Q: What is the starting design, and how does it sit on its target?

A: It is an 83-residue minibinder against the polymer-forming cytoskeletal protein of Xylanibacillus composti. Binding has not been measured, so all structures and outcomes here are computed predictions.

Q: I have the target sequence as: MPMSMLGRKKPDEGKLDTLIGQGTEIEGVLRSTGSIRIEGTFSGKLETQGDITIGEQALAKSDMQARHVWIAGQVIGNVQTSGTLSILQGGSLRGDVSCHALVIEEGAFFEGKSHMLQEAAATKEQKAKTQ

And the starting binder as: QPPEADVSLRRARVRGNLYEIEVDVDNPEADVPVEPQHIIFAGKPLKIEFVKKGEVTLEFDGRPITRESEKGAKRIRAVFESQ

Which parts meet?

A: Two binder strands pair with the target through backbone hydrogen bonds. On strand 1, L9, R10, A12 and V14 bond to target S114, G112, F110 and A108, respectively. I40 on strand 3 bonds to target L102 and I104, and A42 in the following loop also bonds to I104. Binder L9, I39 and F41 rest against the hydrophobic target residues F110, L102 and I104.

Q: What does the mutation L9F do?

A: Predicted binding is much weaker. The leucine lies against target F110 and hydrogen-bonds to S114, whereas the phenylalanine variant cannot be placed reliably. The ring may be too bulky for this spot.

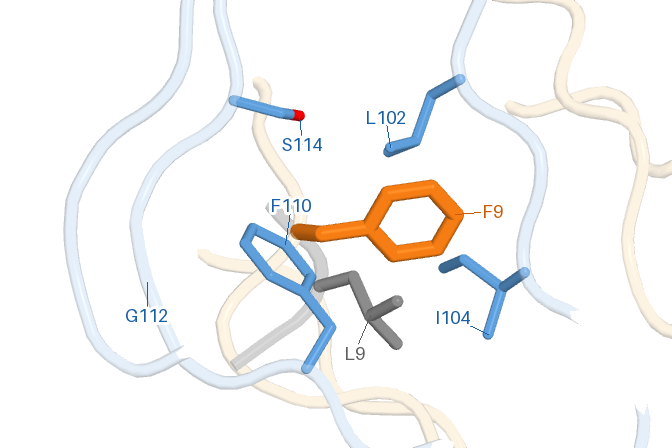
L9F near target L102, I104, F110 and S114, with the old side chain gray, the new one orange and target residues blue. The close-ups each come from a single predicted structure, whose polar contacts are dashed; the text goes by what most predictions agree on, which may be fewer bonds.

Q: And A12L, further along strand 1?

A: It weakens predicted binding. Leucine keeps the backbone bond to target F110 and reaches I104, but binder V14 loses its contact with target E106 and its bond to A108. Despite some new contacts elsewhere, the larger residue seems to disturb the strand pairing.

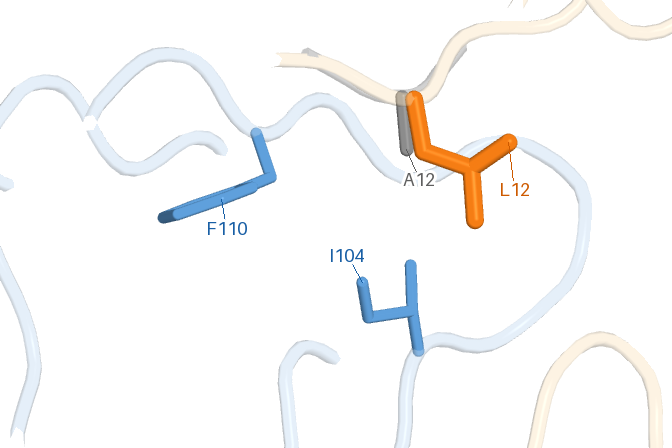
A12L beside target I104 and F110.

Q: How does A42F fare in the loop?

A: Far weaker binding is predicted. Alanine makes a backbone bond to target I104, and with phenylalanine no dependable complex emerges. Perhaps the loop has no room for a large ring.

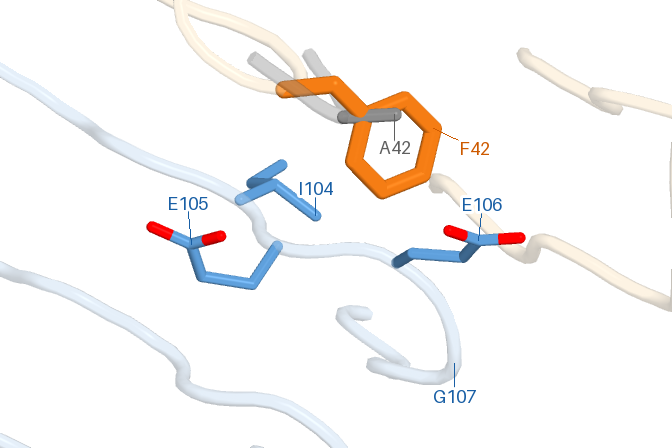
A42F with target I104, E105, E106 and G107.

Q: What about H38Y on strand 3?

A: Predicted binding is stronger, and this variant becomes the running best. Both histidine and tyrosine only graze target M116, so the contacts don't explain the gain. Tyrosine generally suits strands and might steady the binder itself.

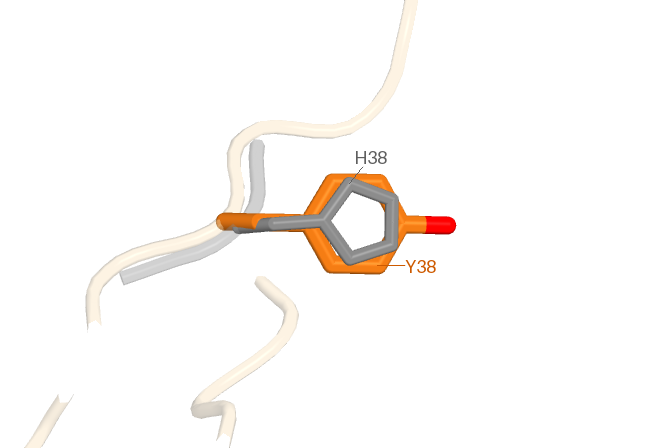
H38Y, with no target residue near enough to be drawn.

Q: With Y38 carried forward, what does A42P do?

A: Predicted binding is about the same, so alanine stays. Proline trades the backbone bond to target I104 for contact with E105, and binder G16 replaces Y19 in hydrogen-bonding to target E106. The exchanges may cancel, with compact proline fitting where phenylalanine apparently cannot.

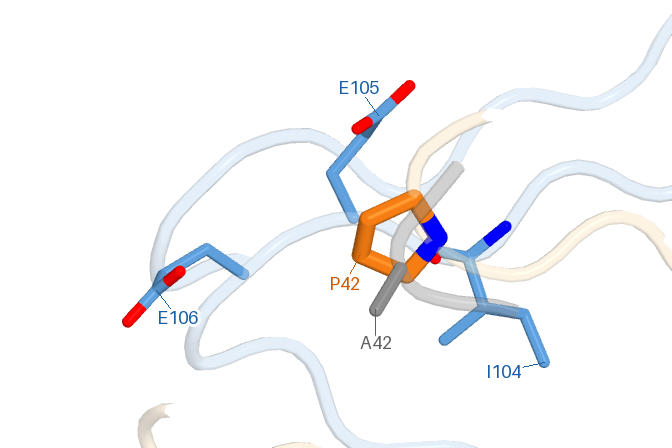
A42P alongside target I104, E105 and E106.

Q: Suppose R10Q and I39F come together?

A: The pair gives weaker predicted binding. Q10 keeps arginine's contacts with target G112, and F39 adds target M116 to the existing L102 contact. Binder G16 again takes over from Y19 at target E106. Neither mutation is isolated, so the cost could come from either.

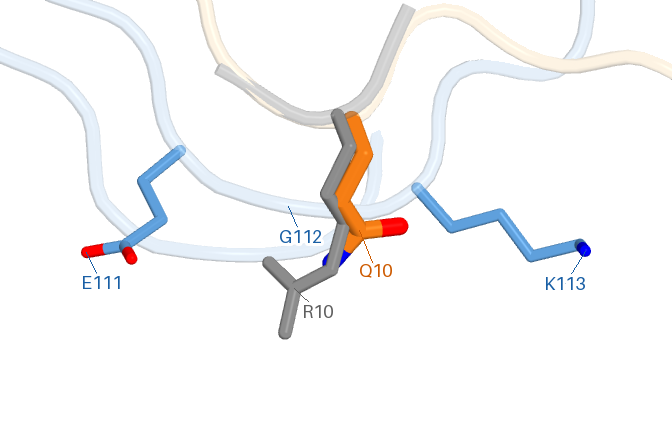
R10Q near target E111, G112 and K113.

Q: What happens with R11Q?

A: Predicted binding becomes much weaker. Arginine leans on target F109 and forms a salt bridge with E111. Glutamine still touches both but is neutral, which suggests that the positive charge is what counts here.

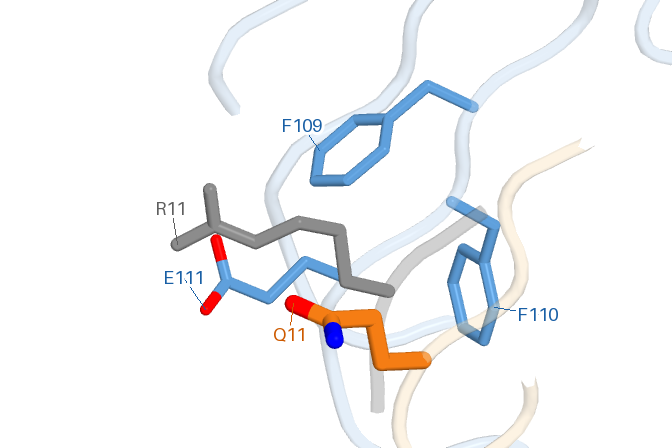
R11Q with target F109, F110 and E111.

Q: And L9M combined with F41A?

A: This variant is predicted to bind far more weakly. L9 and F41 normally cover target F110 and I104, and after the change there is no trustworthy placement to inspect. A more flexible side chain and a missing ring could each erode the hydrophobic packing.

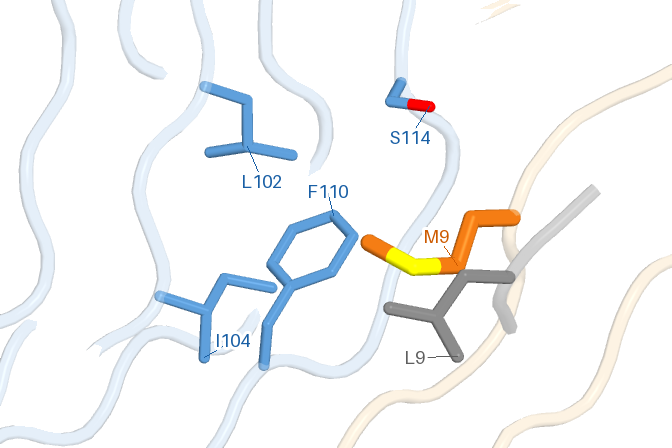
L9M among target L102, I104, F110 and S114.

Q: Does S8A on strand 1 change anything?

A: Predicted binding is essentially unchanged, and the mutation is not kept. Serine only brushes target K113 and S114, and alanine brushes S114, so the hydroxyl appears to contribute little.

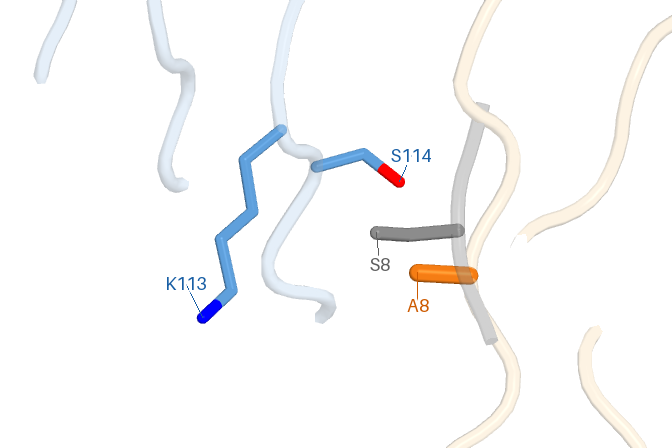
S8A next to target K113 and S114.

Q: What comes of R11P?

A: Much weaker predicted binding. Proline loses the contact with target F109 and the salt bridge to E111, and only skims G107 and A108. The binder shifts, and its L9 and R10 lose their bonds to target S114 and G112. Besides removing the charge, proline probably distorts the strand.

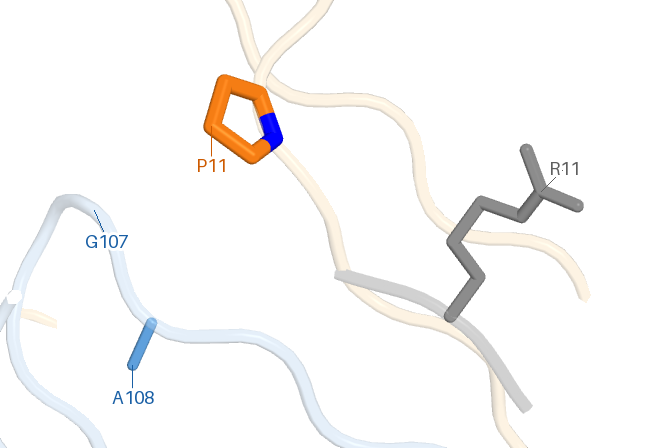
R11P near target G107 and A108, with the old binder laid onto the new pose.

Q: How about R10Q with Q37K?

A: Together they make predicted binding much weaker. Position 10 holds on to target G112, while K37 on strand 3 largely loses glutamine's contact with target M116. That loss may contribute, though the two mutations can't be separated.

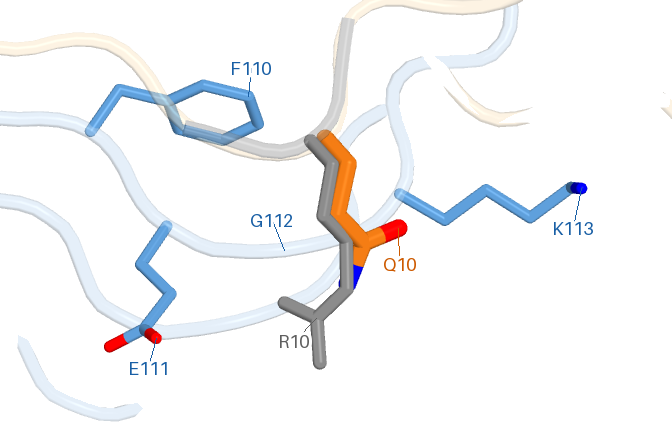
R10Q beside target F110, E111, G112 and K113.

Q: What do L9I and I39K do as a pair?

A: Binding is expected to be far weaker. The original residues sit against target F110 and L102, and the variant finds no convincing arrangement. Isoleucine branches closer to the backbone than leucine, and lysine brings charge to a hydrophobic patch; either could be responsible.

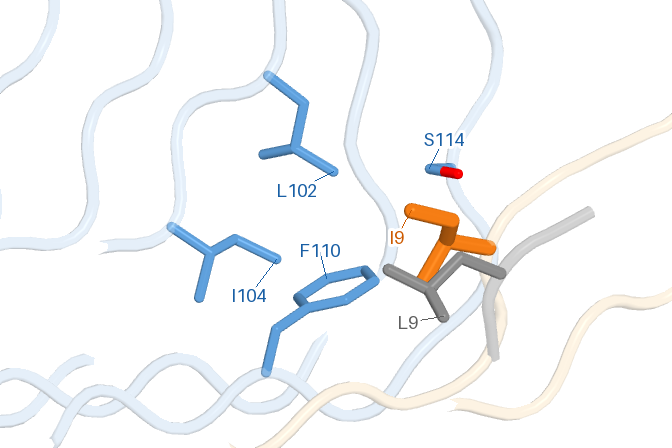
L9I with target L102, I104, F110 and S114.

Q: And Y19E, over on strand 2?

A: Predicted binding weakens sharply. Tyrosine lies against target E106 and hydrogen-bonds to it. The glutamate variant's placement is uncertain, but repulsion between two negative charges is a plausible cause.

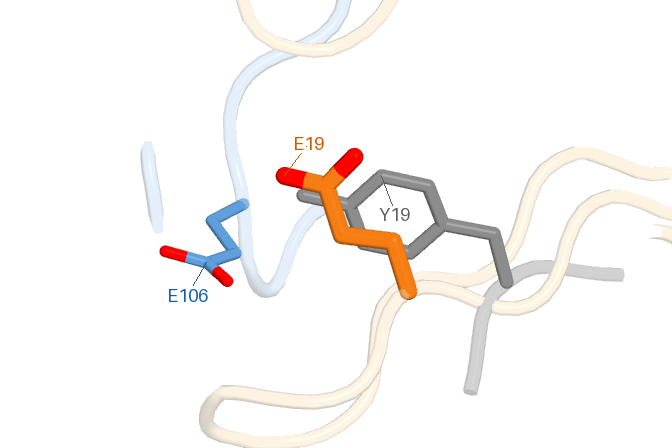
Y19E near target E106, with the variant laid onto the earlier design's pose.

Q: What is the effect of Q37K plus Y38R?

A: The prediction is weaker binding. Position 37 still rests on target M116 and position 38 still hardly reaches it, so the contacts offer no explanation. Giving up the helpful tyrosine may play a part, as may adding adjacent positive charges.

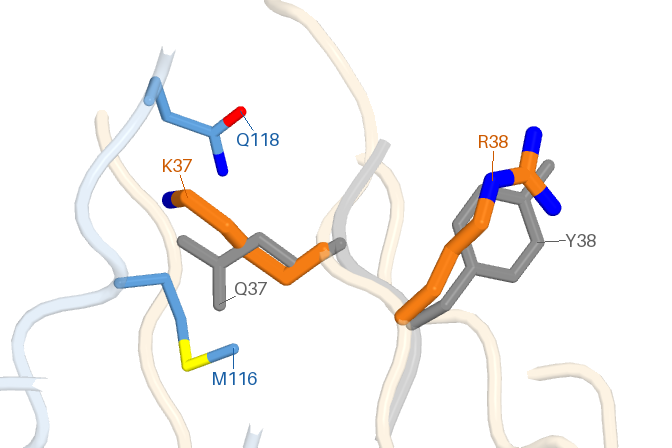
Q37K and Y38R near target M116 and Q118, with the old binder laid onto the new pose.

Q: What about F50P on strand 4?

A: Predicted binding is far weaker. Neither residue makes a lasting contact with the target, so the effect is presumably indirect. Proline lacks the backbone NH used in strand pairing and may damage the binder's own fold.

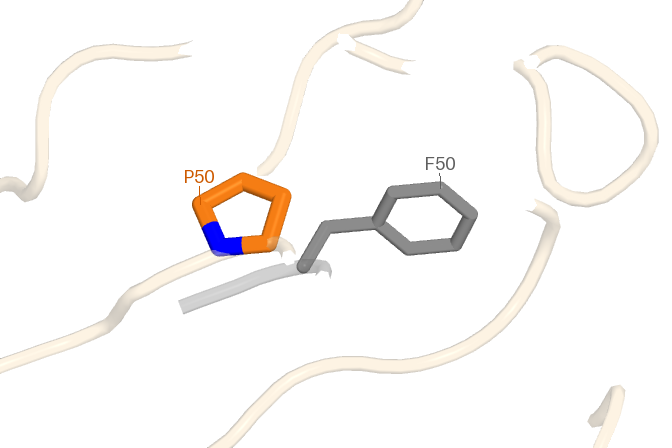
F50P, with no target residue close enough to show.

Q: How do V14F and I40T fare together?

A: They give stronger predicted binding, and both join Y38 in the running best. Valine rests on target E106 alone, while F14 spreads over I104 and the loop from E105 to A108. T40 preserves the backbone bonds to target L102 and I104 and the contact with V103. Elsewhere, binder A42 gains target E106 and binder R11 leaves target F109. The ring's wider coverage is a plausible cause, but neither mutation is tested alone.

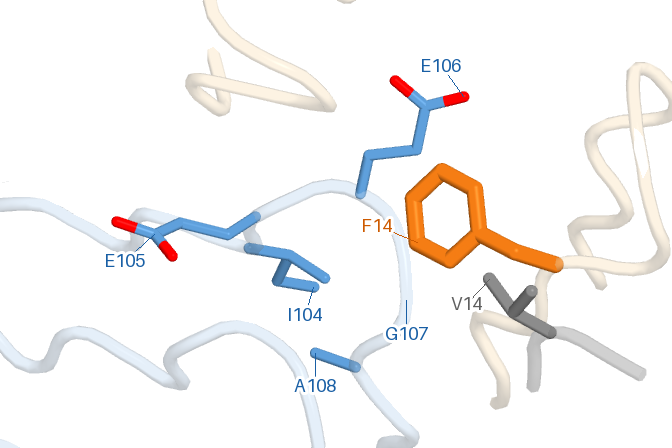
V14F with target I104, E105, E106, G107 and A108.

Q: From there, what do R10L and T40Y do?

A: They weaken predicted binding. In the running best, R10 also forms a salt bridge with target E111; leucine loses it, keeping the G112 backbone bond and touching K113. Y40 retains threonine's contacts and reaches target L6, while binder Y19 loses its bond to target E106. The added packing may not repay the lost polar contacts.

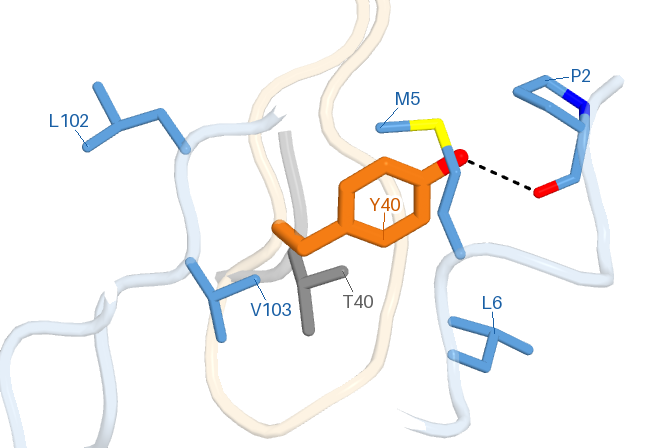
T40Y near target P2, M5, L6, L102 and V103.

Q: And S8P?

A: Weaker binding is predicted. Proline, like serine, only just meets target S114, so the contacts don't account for it. Since alanine is tolerated here, proline's constraint on the strand backbone is the likelier cause.

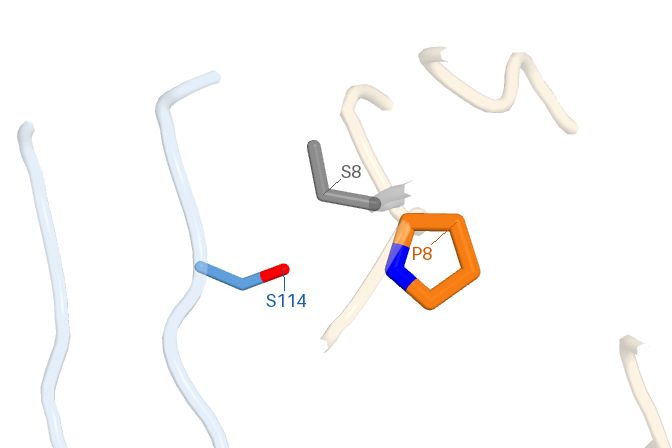
S8P beside target S114.

Q: What happens when R11W accompanies T40Q?

A: Predicted binding is much weaker. Tryptophan touches target E111 but cannot form arginine's salt bridge, and binder R10 and A12 lose their packing against target G112 and I104. Q40 keeps threonine's contacts. The lost charge fits the other results at position 11, although Q40 may share the blame.

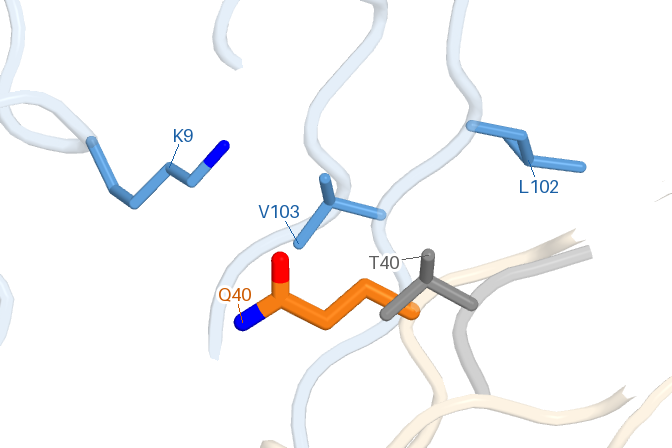
T40Q with target K9, L102 and V103.

Q: Which design is best overall?

A: The one carrying V14F, H38Y and I40T. Its predicted binding is far stronger than the starting design's, and its interface is modelled with confidence.

Its sequence is: QPPEADVSLRRARFRGNLYEIEVDVDNPEADVPVEPQYITFAGKPLKIEFVKKGEVTLEFDGRPITRESEKGAKRIRAVFESQ

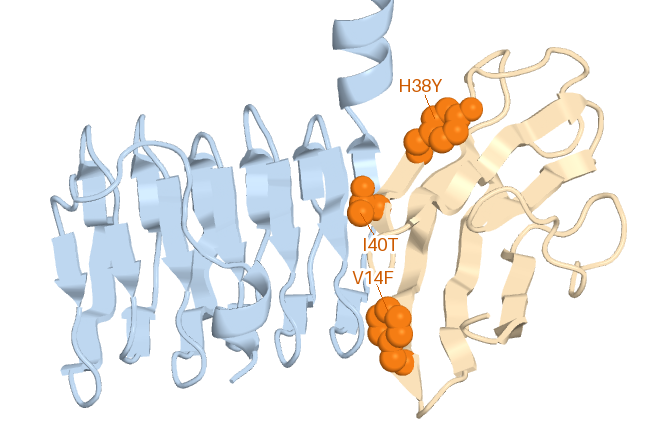
The whole final complex, target pale blue and binder pale orange, with the side chains changed by V14F, H38Y and I40T as orange spheres.

Q: So what does this target want from a binder?

A: The predictions favor two strands that pair with the target's backbone, one along A108 to S114 and the other along L102 to I104. Hydrophobic side chains support that pairing: binder L9 on target F110, I39 on L102, and F41 and a small A12 on I104. The target's acidic residues are best met by arginine at binder position 11, and probably 10, facing E111, and by tyrosine at 19 facing E106.

They also favor phenylalanine at binder position 14, lying across the target loop, in combination with threonine at 40. Tyrosine is preferred at 38 despite scant contact, and glutamine at 37, against target M116, looks safer than lysine.

They disfavor bulky replacements at binder positions 9, 12 and 42, losing the charge at 11, and glutamate at 19. Proline is tolerated in the loop at 42, but weakens predicted binding at strand positions 8, 11 and 50, even where the residue has little or no contact with the target.